# Side-chain substitutions in a nanobody directed at a RidA family protein

A single tryptophan is the only aromatic residue in the site considered here, on a RidA family protein from Paracoccaceae. The rest of this surface of helices and loops is rich in aspartate, glutamate, alanine and glycine, so that negative charges lie beside stretches of little more than backbone and methyl groups.

Target sequence: MLERRNITTLDGARKAQIVASDSLIFLSGMQPDTTDGDIRDQMRGALANVDAALAEMGEGQDAIFMVHVWIKDMRYFSAMNAVWNDWADPDNPPARTCVAGELLRPDLLVEVVVTACRTVRP

Starting nanobody sequence: QVQLVESGGGVVQAGGSLRLSCAASGSSSDINLAAWYRQAPGNVRRLVAAIIIEKNSKNYEDSVRGRFTISRDNAENTVSLQMNSLKPEDTAIYYCNVILRDPDSGSFSKSWGQGTQVTVSS

The predicted pose of the binder on its target:
Amino acid sequence: MLERRNITTLDGARKAQIVASDSLIFLSGMQPDTTDGDIRDQMRGALANVDAALAEMGEGQDAIFMVHVWIKDMRYFSAMNAVWNDWADPDNPPARTCVAGELLRPDLLVEVVVTACRTVRP
Amino acid sequence: QVQLVESGGGVVQAGGSLRLSCAASGSSSDINLAAWYRQAPGNVRRLVAAIIIEKNSKNYEDSVRGRFTISRDNAENTVSLQMNSLKPEDTAIYYCNVILRDPDSGSFSKSWGQGTQVTVSS
């Protein structure tokens, strides 16, 4: 049985921010709440939304299997990584891949996609 | 620069109680998410409890649900973990973790405490 949380409509698409089975949590792509800041500000915001979504499920960063990082352009890679290294547990980091690509809006510099383990019942 | 000061750890008999506190000083930023993690010897640091301020919700690891209570004191910008009915398996270093939001810029930051030892003897 799948659990769905924070169901919303974004740009005409109906989706759930969180979809979970008994053992896995899939998060919709996480963006910063605002795109007024630079890549560091946006990455911190996106990761804050990841942390909040996992905490809503009773999980922390230790539950993350995989993070896909999408940045608008590879020129942002080094600054994005500085934020990542401050955020991730250096002794227990998740698997990660980072690619550059066209994101939903021109001022959106980063989006992160997270899959995590579920160990806590609702 | 935010400084997190943890207190309240120590040695306690099984069945006893402890209250951990974590104070965020040196910042006007608002707590967005606060959490306690713990790390037992030979294990990874894992989430114990989290409070999501925006949603006014609290979440717990299964093994502590009903025994531990996370709370926040708005006036002192303090996060606490009340730990009741302690068991030897609760022995660990406990870390406070907060995500702060700067009310002026909207920027997020994440900070960790240095950890406080909790030892539960049988």
């Amino acid at each position: 049985m799948l659990e769905r949380r924070n169901i919303t409509t974004l740009d005409g698409a109906r989706k759930a921010q969180i979809v979970a089975s008994d053992s896995l949590i899939f998060l919709s792509g996480m963006q910063p709440d605002t795109t007024d800041g630079d890549i560091r500000d946006q990455m911190r915001g996106a990761l804050a939304n990841v942390d909040a979504a996992l905490a809503e499920m009773g999980e922390g960063q230790d539950a993350i299997f995989m993070v896909h990082v999408w940045i608008k352009d590879m020129r942002y890679f080094s600054a994005m990584n500085a934020v990542w290294n401050d955020w991730a547990d250096p002794d227990n980091p998740p698997a990660r891949t980072c690619v550059a690509g066209e994101l939903l809006r021109p001022d959106l510099l980063v989006e992160v996609v997270v899959t995590a383990c579920r160990t806590v019942r609702p | 620069q935010v400084q997190l000061v943890e207190s309240g750890g120590g040695v306690v008999q099984a069945g006893g109680s402890l209250r951990l506190s974590c104070a965020a000083s040196g910042s006007s930023s608002d707590i967005n998410l606060a959490a306690w993690y713990r790390q037992a010897p030979g294990n990874v640091r894992r989430l114990v409890a989290a409070i999501i301020i925006e949603k006014n919700s609290k979440n717990y690891e299964d093994s502590v649900r009903g025994r531990f209570t996370i709370s926040r004191d708005n006036a002192e910008n303090t996060v606490s973990l009340q730990m009741n009915s302690l068991k030897p398996e609760d022995t660990a270093i406990y870390y406070c973790n907060v995500i702060l939001r700067d009310p002026d810029s909207g920027s997020f930051s994440k900070s960790w405490g240095q950890g406080t030892q909790v030892t539960v003897s049988s």

All structures and changes in binding described here came from computation, not experiment. Residues are numbered sequentially along each chain, without an antibody numbering scheme.

In the starting model, the nanobody's three binding loops, CDR1 to CDR3, lay against the target's helical stretch from Asp41 to Glu56, while its framework met target Gly58 to Asp62 and more distant loops. A script chose the substitutions, and each variant was built on, and compared with, the best design so far.

## Ile52Val

Ile52Val, in CDR2, gave a better predicted binder and was carried forward. Valine, one carbon smaller, rested on target Ala55 and Glu56 just as isoleucine had, and nanobody Asp62 gained a salt bridge to target Arg121. The smaller side chain may have let the surfaces settle together, although its own contacts did not show why.

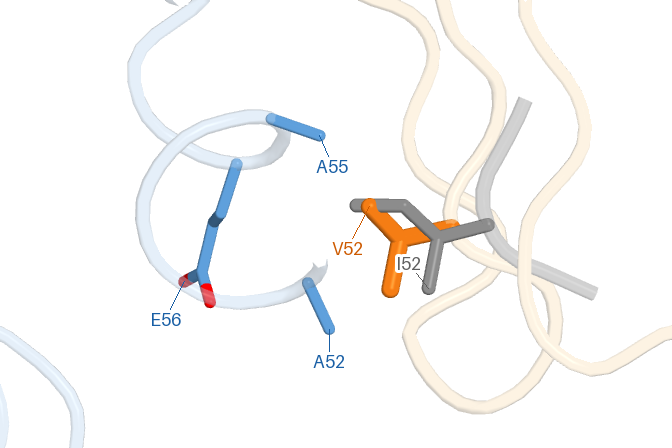
Ile52Val beside target Ala52, Ala55 and Glu56, with the old side chain in gray, the new one in orange and target residues in blue. Throughout, dashed lines are the polar contacts of just the one model drawn; only those that persist from model to model count as bonds in the text.

## Ser57Gly and Ser107Tyr

With Ser57Gly in CDR2 and Ser107Tyr in CDR3, the nanobody was a far poorer predicted binder. Tyr107 hydrogen-bonded to target Asp36 and lay against Gly37 and Asp41, where serine had only grazed Asp41. However, Gly57 lost serine's faint contact with target Glu56, and the salt bridge to target Arg121 disappeared. Glycine may have loosened CDR2, but neither substitution was tested alone.

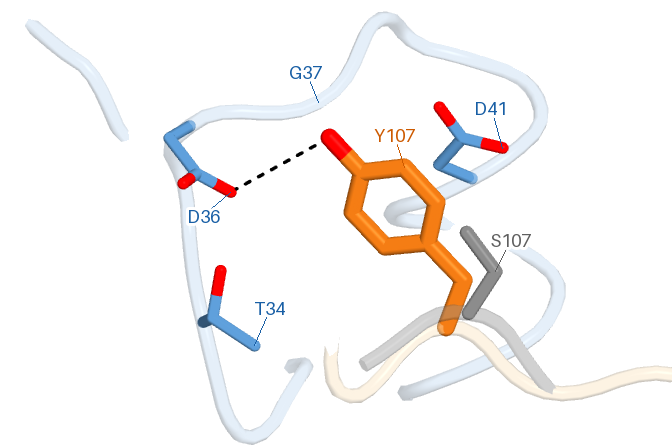
Ser107Tyr with target Thr34, Asp36, Gly37 and Asp41.

## Asn32Phe and Ser57Ile

Asn32Phe in CDR1, together with Ser57Ile, produced a better predicted binder, and both were kept. Two small polar residues at the fringe of the interface became hydrophobic contacts: Phe32 covered target Ala48 and Ala52, and Ile57 leaned on target Glu56. Alanines leave a helix face open enough for a ring to lie on, which may have contributed. Nanobody Lys55 also formed a salt bridge with target Glu56, while Asn59 stopped packing against that residue and the bridge to target Arg121 was lost.

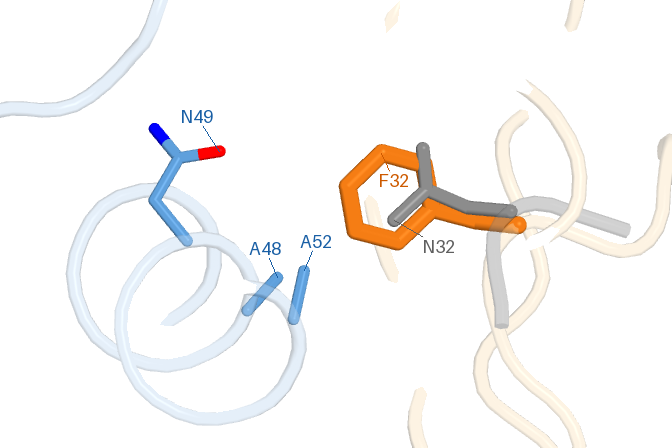
Asn32Phe with target Ala48, Asn49 and Ala52.

## Phe32His, Asn59Trp and Arg101Tyr

The variant carrying Phe32His, Asn59Trp and Arg101Tyr was a much poorer predicted binder, with no reliable placement on the target. Previously, Phe32 had covered the target alanines, Asn59 in CDR2 had hydrogen-bonded to the backbone of target Ala55 and Glu56, and Arg101 in CDR3 had lacked a steady partner. Tryptophan probably could not reproduce asparagine's close polar fit, though the other substitutions may have shared in the loss.

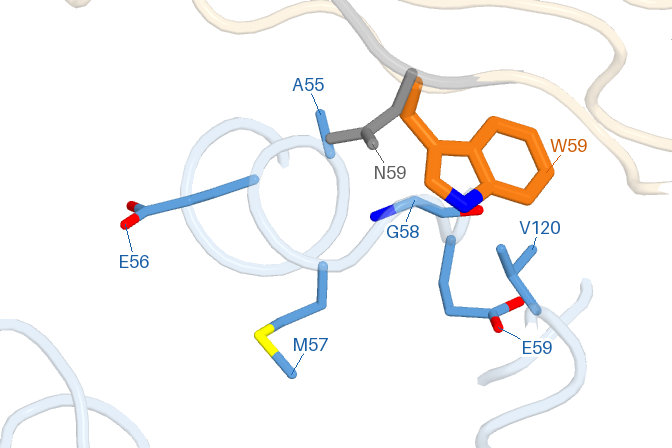
Asn59Trp, superimposed on the earlier design's pose, with target Ala55 to Glu59 and Val120.

## Ser109Asp

Ser109Asp, in CDR3, made a poorer predicted binder. Neither side chain held a contact with the target, and nanobody Arg101 even gained a salt bridge to target Asp33, so the contacts did not explain the result. Added negative charge near an acidic surface was one possible cause.

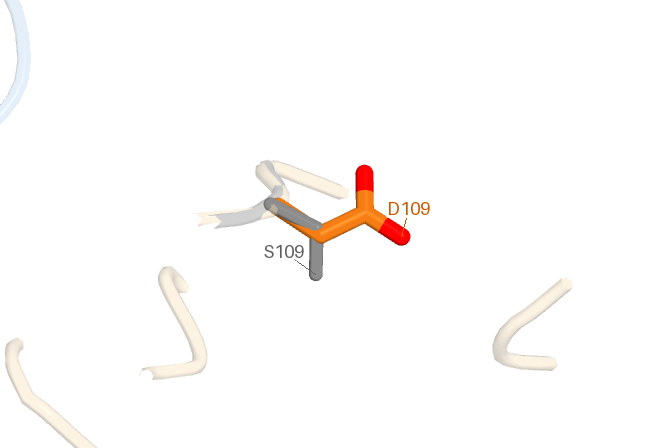
Ser109Asp, with no target residue near enough to be drawn.

## Ala50Ile, Ser107Tyr and Phe108Pro

Combining Ala50Ile in CDR2 with Ser107Tyr and Phe108Pro in CDR3 yielded a far poorer predicted binder. Ile50 made fuller contact with target Ala55, and Tyr107 hydrogen-bonded to target Thr34, Asp36 and Gly37. Pro108 kept target Gly45 and Ala48 but, unlike phenylalanine, did not reach Arg44. Elsewhere, the nanobody lost contacts with target Ala48, Asp62 and Asn6. Proline's rigid backbone or the added bulk at position 50 may have shifted the fit.

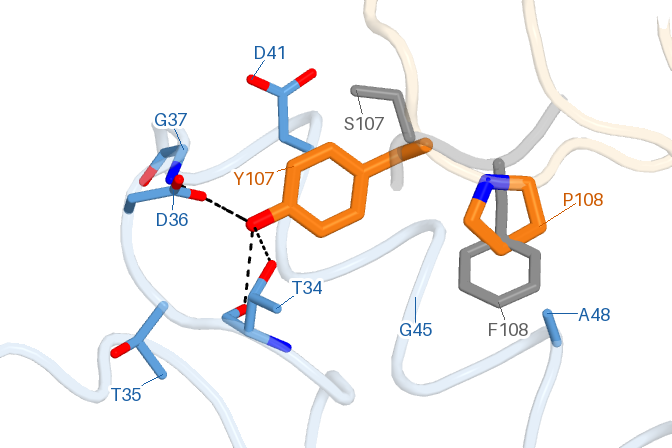
Ser107Tyr and Phe108Pro with target Thr34 to Gly37, Asp41, Gly45 and Ala48.

## Lys55Arg, Asn59His and Phe108Trp

Lys55Arg, Asn59His and Phe108Trp together gave a much poorer predicted binder whose position on the target was uncertain. Each preserved some of the original chemistry but enlarged a residue already engaged: Lys55 with target Asn6 and Glu56, Asn59 with the target backbone, and Phe108 with target Arg44, Gly45 and Ala48. At least one of these places may have had little room to spare.

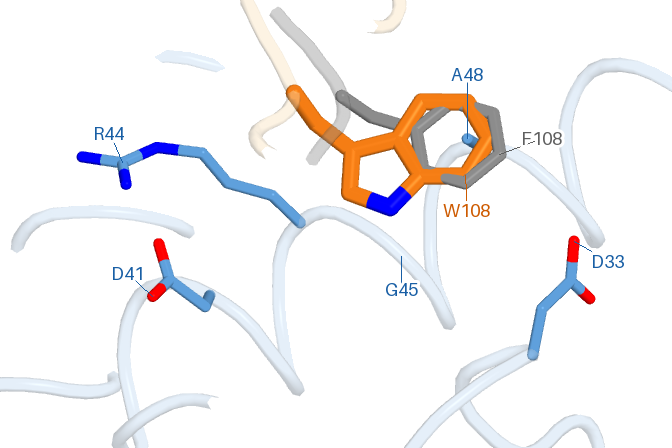
Phe108Trp with target Asp33, Asp41, Arg44, Gly45 and Ala48.

## Ile99Gly

On its own, Ile99Gly in CDR3 made the nanobody a far poorer predicted binder. Isoleucine had sat against target Ala48 and Asp51, whereas glycine made no lasting contact. Nanobody Phe32 and Leu33 also lost their hold on target Ala52 and Ala55, respectively. This suggested that Ile99 both filled space on the helix and supported the neighboring hydrophobic contacts.

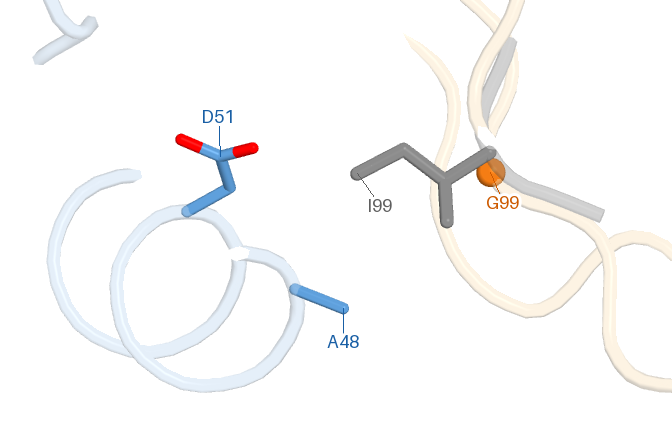
Ile99Gly with target Ala48 and Asp51.

## Ile99Thr, Leu100His and Ser107Gly

The CDR3 substitutions Ile99Thr, Leu100His and Ser107Gly resulted in a much poorer predicted binder. Threonine, branched like isoleucine but shorter and polar, only brushed target Ala48, and nanobody Leu33 again left target Ala55. Position 100 had no steady target contact before or after, and Gly107 lost serine's marginal one. The resemblance to Ile99Gly pointed to lost packing at position 99.

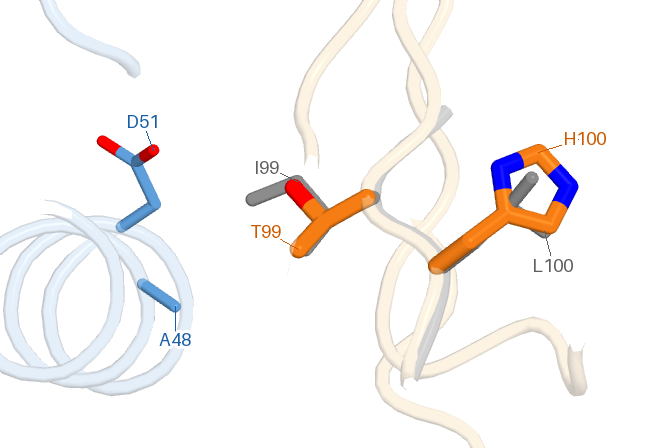
Ile99Thr and Leu100His with target Ala48 and Asp51.

## Lys55Gln, Ile99Tyr and Arg101His

A far poorer predicted binder came from Lys55Gln, Ile99Tyr and Arg101His, and no dependable pose emerged. Glutamine removed the charge that had paired with target Glu56, and histidine further reduced the positive charge. Tyrosine may also have been too large for isoleucine's place against target Ala48 and Asp51, but these effects could not be separated.

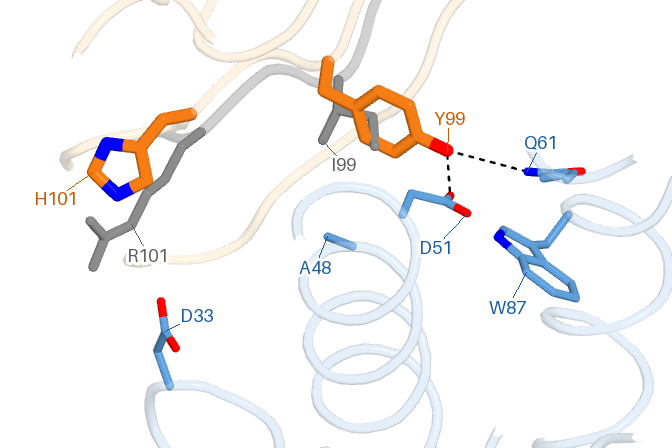
Ile99Tyr and Arg101His with target Asp33, Ala48, Asp51, Gln61 and Trp87.

## Leu33Trp and Ile57Tyr

Pairing Leu33Trp in CDR1 with Ile57Tyr gave a much poorer predicted binder that could not be placed with confidence. Leu33 had rested on target Asp51 and Ala55, and Ile57 on target Glu56. Large rings at these positions may have held the nanobody away from the helix.

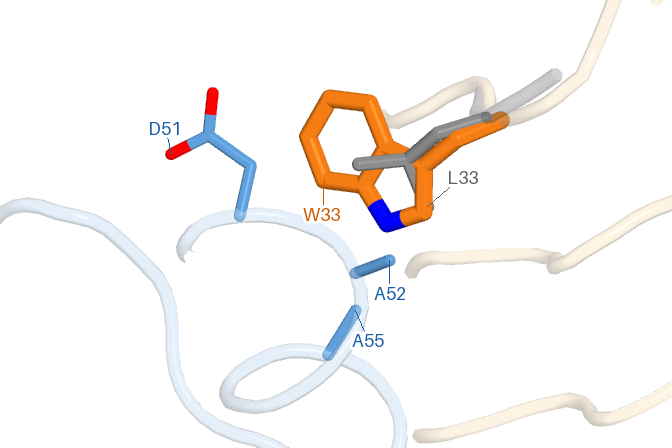
Leu33Trp, overlaid on the earlier design's pose, with target Asp51, Ala52 and Ala55.

## Leu33Trp and Ile57Arg

When Leu33Trp was accompanied by Ile57Arg, the result was a far poorer predicted binder that adopted a different pose. Trp33 lay on target Ala52 and Ala55, while Arg57 left target Glu56 to form a salt bridge with Asp51 and touch Gln61. These contacts belonged to a rearranged complex and were not additions to the old one. Both Trp33 variants were consistent with limited space at that position, although both also replaced Ile57.

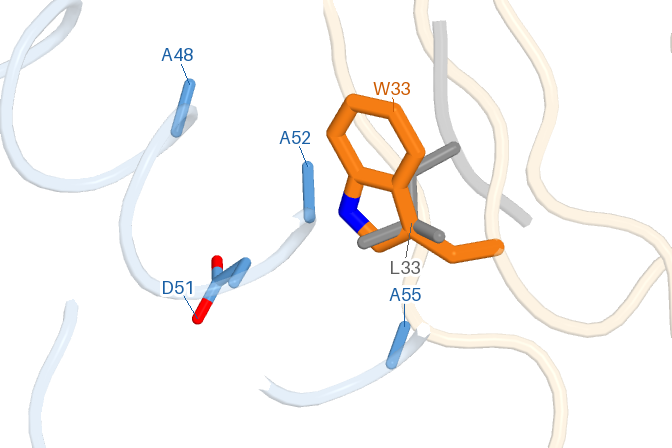
Leu33Trp with target Ala48, Asp51, Ala52 and Ala55.

## Phe32Arg, Val52Tyr and Ile57Glu

The nanobody bearing Phe32Arg, Val52Tyr and Ile57Glu was a much poorer predicted binder, without a trustworthy pose. In the earlier arrangement, these substitutions would have put a charge over target Ala48 and Ala52, a large ring where valine met target Ala55, and a carboxylate beside target Glu56. Any of them could have disrupted the interface.

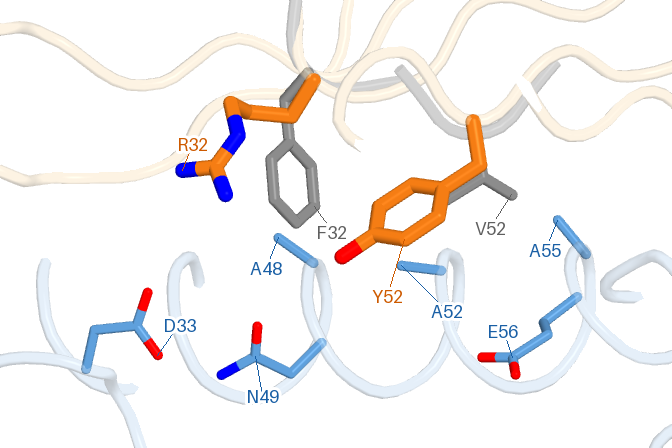
Phe32Arg and Val52Tyr, placed on the earlier design's pose, with target Asp33, Ala48, Asn49, Ala52, Ala55 and Glu56.

## Phe32Leu, Ile57Arg and Ser107Asn

Phe32Leu, Ile57Arg and Ser107Asn made a far poorer predicted binder, and its binding mode remained unresolved. Leucine offered the target alanines less flat surface than phenylalanine had, and asparagine replaced a serine that was hardly engaged. Arginine might have seemed a natural partner for target Glu56, yet neither Arg57 variant reliably retained the pose seen with isoleucine.

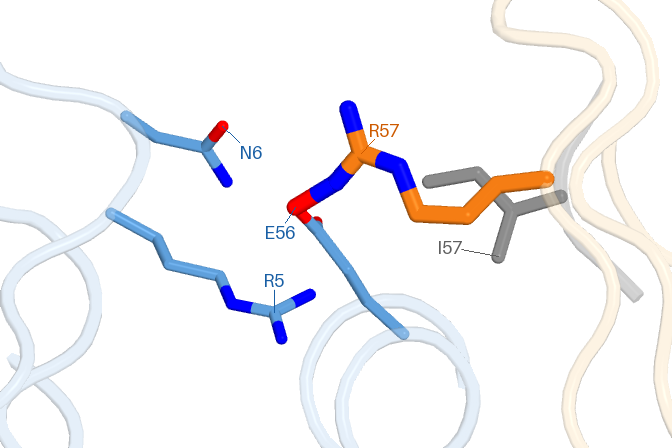
Ile57Arg with target Arg5, Asn6 and Glu56.

## Ile53Val, Ser107Phe and Phe108His

Ile53Val in CDR2, with Ser107Phe and Phe108His, gave a better predicted binder, which became the best design so far. Position 53 stayed clear of the target, but Phe107 spread across target Thr34, Asp36, Gly37 and Asp41. His108 retained target Gly45 and Ala48 and exchanged Arg44 for Asp33. Nanobody Arg101 formed a salt bridge with target Asp33, and Val52 regained contact with target Glu56.

Broader coverage of the target loop was a plausible reason, though no substitution was isolated. Tyrosine had reached the same loop in two much poorer predicted binders, so either its hydroxyl or the accompanying substitutions may have made the difference.

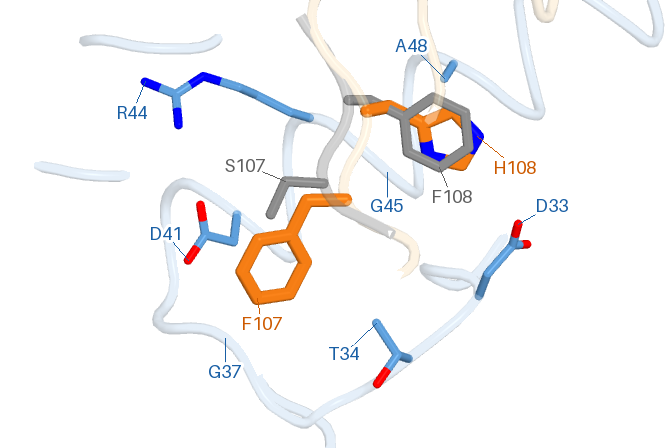
Phe108His and Ser107Phe with target Asp33, Thr34, Gly37, Asp41, Arg44, Gly45 and Ala48.

## His108Tyr

His108Tyr left the nanobody an about equally good predicted binder, and histidine was retained. Tyrosine covered the same target residues, Asp33, Gly45 and Ala48, and added a hydrogen bond to Asp33. Such a bond can yield little when its partners must give up water to form it.

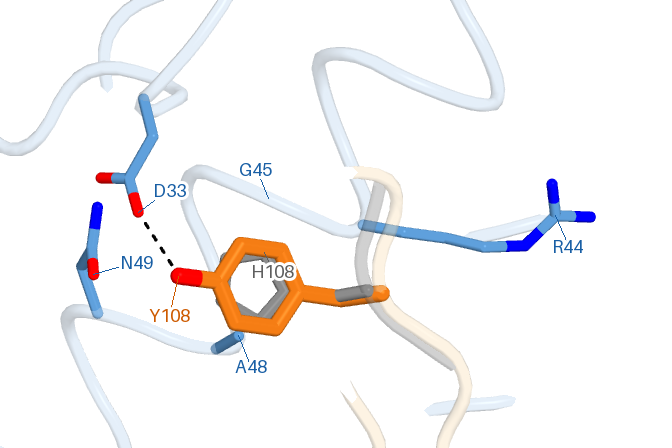
His108Tyr with target Asp33, Arg44, Gly45, Ala48 and Asn49.

## Asn59Phe and Gly106Ser

Asn59Phe, combined with Gly106Ser in CDR3, produced a far poorer predicted binder. Phe59 touched target Gly58 and Val120 but could not make asparagine's hydrogen bonds to the target backbone. Nanobody Asp62 lost target Val120 and Arg121, and Leu33 lost target Ala55. Position 106 remained peripheral, so position 59 seemed the likelier cause, although replacing glycine could also have strained CDR3.

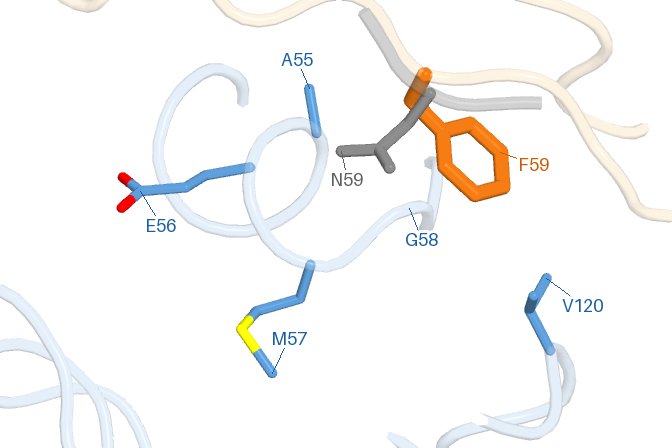
Asn59Phe with target Ala55 to Gly58 and Val120.

## The resulting design and the preferences of the site

The best design overall carried Asn32Phe, Ile52Val, Ile53Val, Ser57Ile, Ser107Phe and Phe108His. It was a far better predicted binder than the starting nanobody, and its interface was modelled with confidence.

Final nanobody sequence: QVQLVESGGGVVQAGGSLRLSCAASGSSSDIFLAAWYRQAPGNVRRLVAAIVVEKNIKNYEDSVRGRFTISRDNAENTVSLQMNSLKPEDTAIYYCNVILRDPDSGFHSKSWGQGTQVTVSS

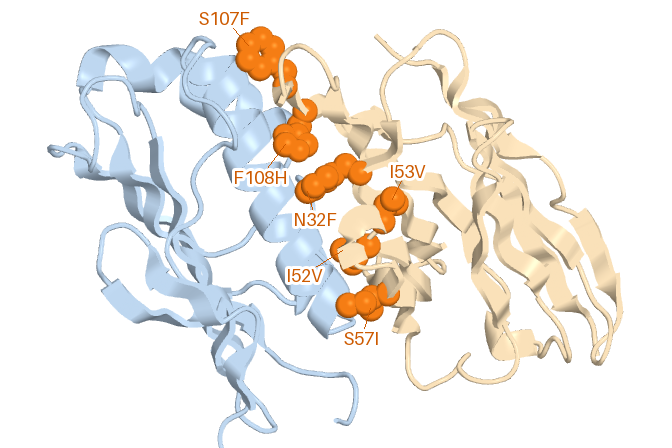
The whole final complex, with the target in pale blue, the nanobody in pale orange and side chains that differ from the start as orange spheres.

The predictions favored close hydrophobic coverage of the target helix from Ala48 to Glu56. On the nanobody, this meant phenylalanine at position 32 and aliphatic side chains at Leu33, Val52, Ile57 and Ile99, with the clearest single-substitution evidence at positions 52 and 99. In CDR3, the predictions favored Phe107 over the target loop from Thr34 to Gly37, and a ring at position 108, where histidine and tyrosine served equally.

Polar contacts surrounded this core. Nanobody Asn59 bonded to the target backbone, Lys55 reached target Asn6 and Glu56, and Arg101 and Lys110 paired with target Asp33 and Asp51, respectively. Nanobody framework residues Tyr37, Arg46 and Leu47, never varied, held target Glu59 to Asp62.

The predictions disfavored removing the side chain at nanobody position 99 and adding an acid at 109. They also disfavored rings at 33, 52, 59 and 99, charges at 32 and 57, and replacement of Lys55, though these were seen only in combinations. Extra hydrogen bonds and salt bridges did not by themselves make a better predicted binder, and the favored designs were those that preserved the packing along the helix.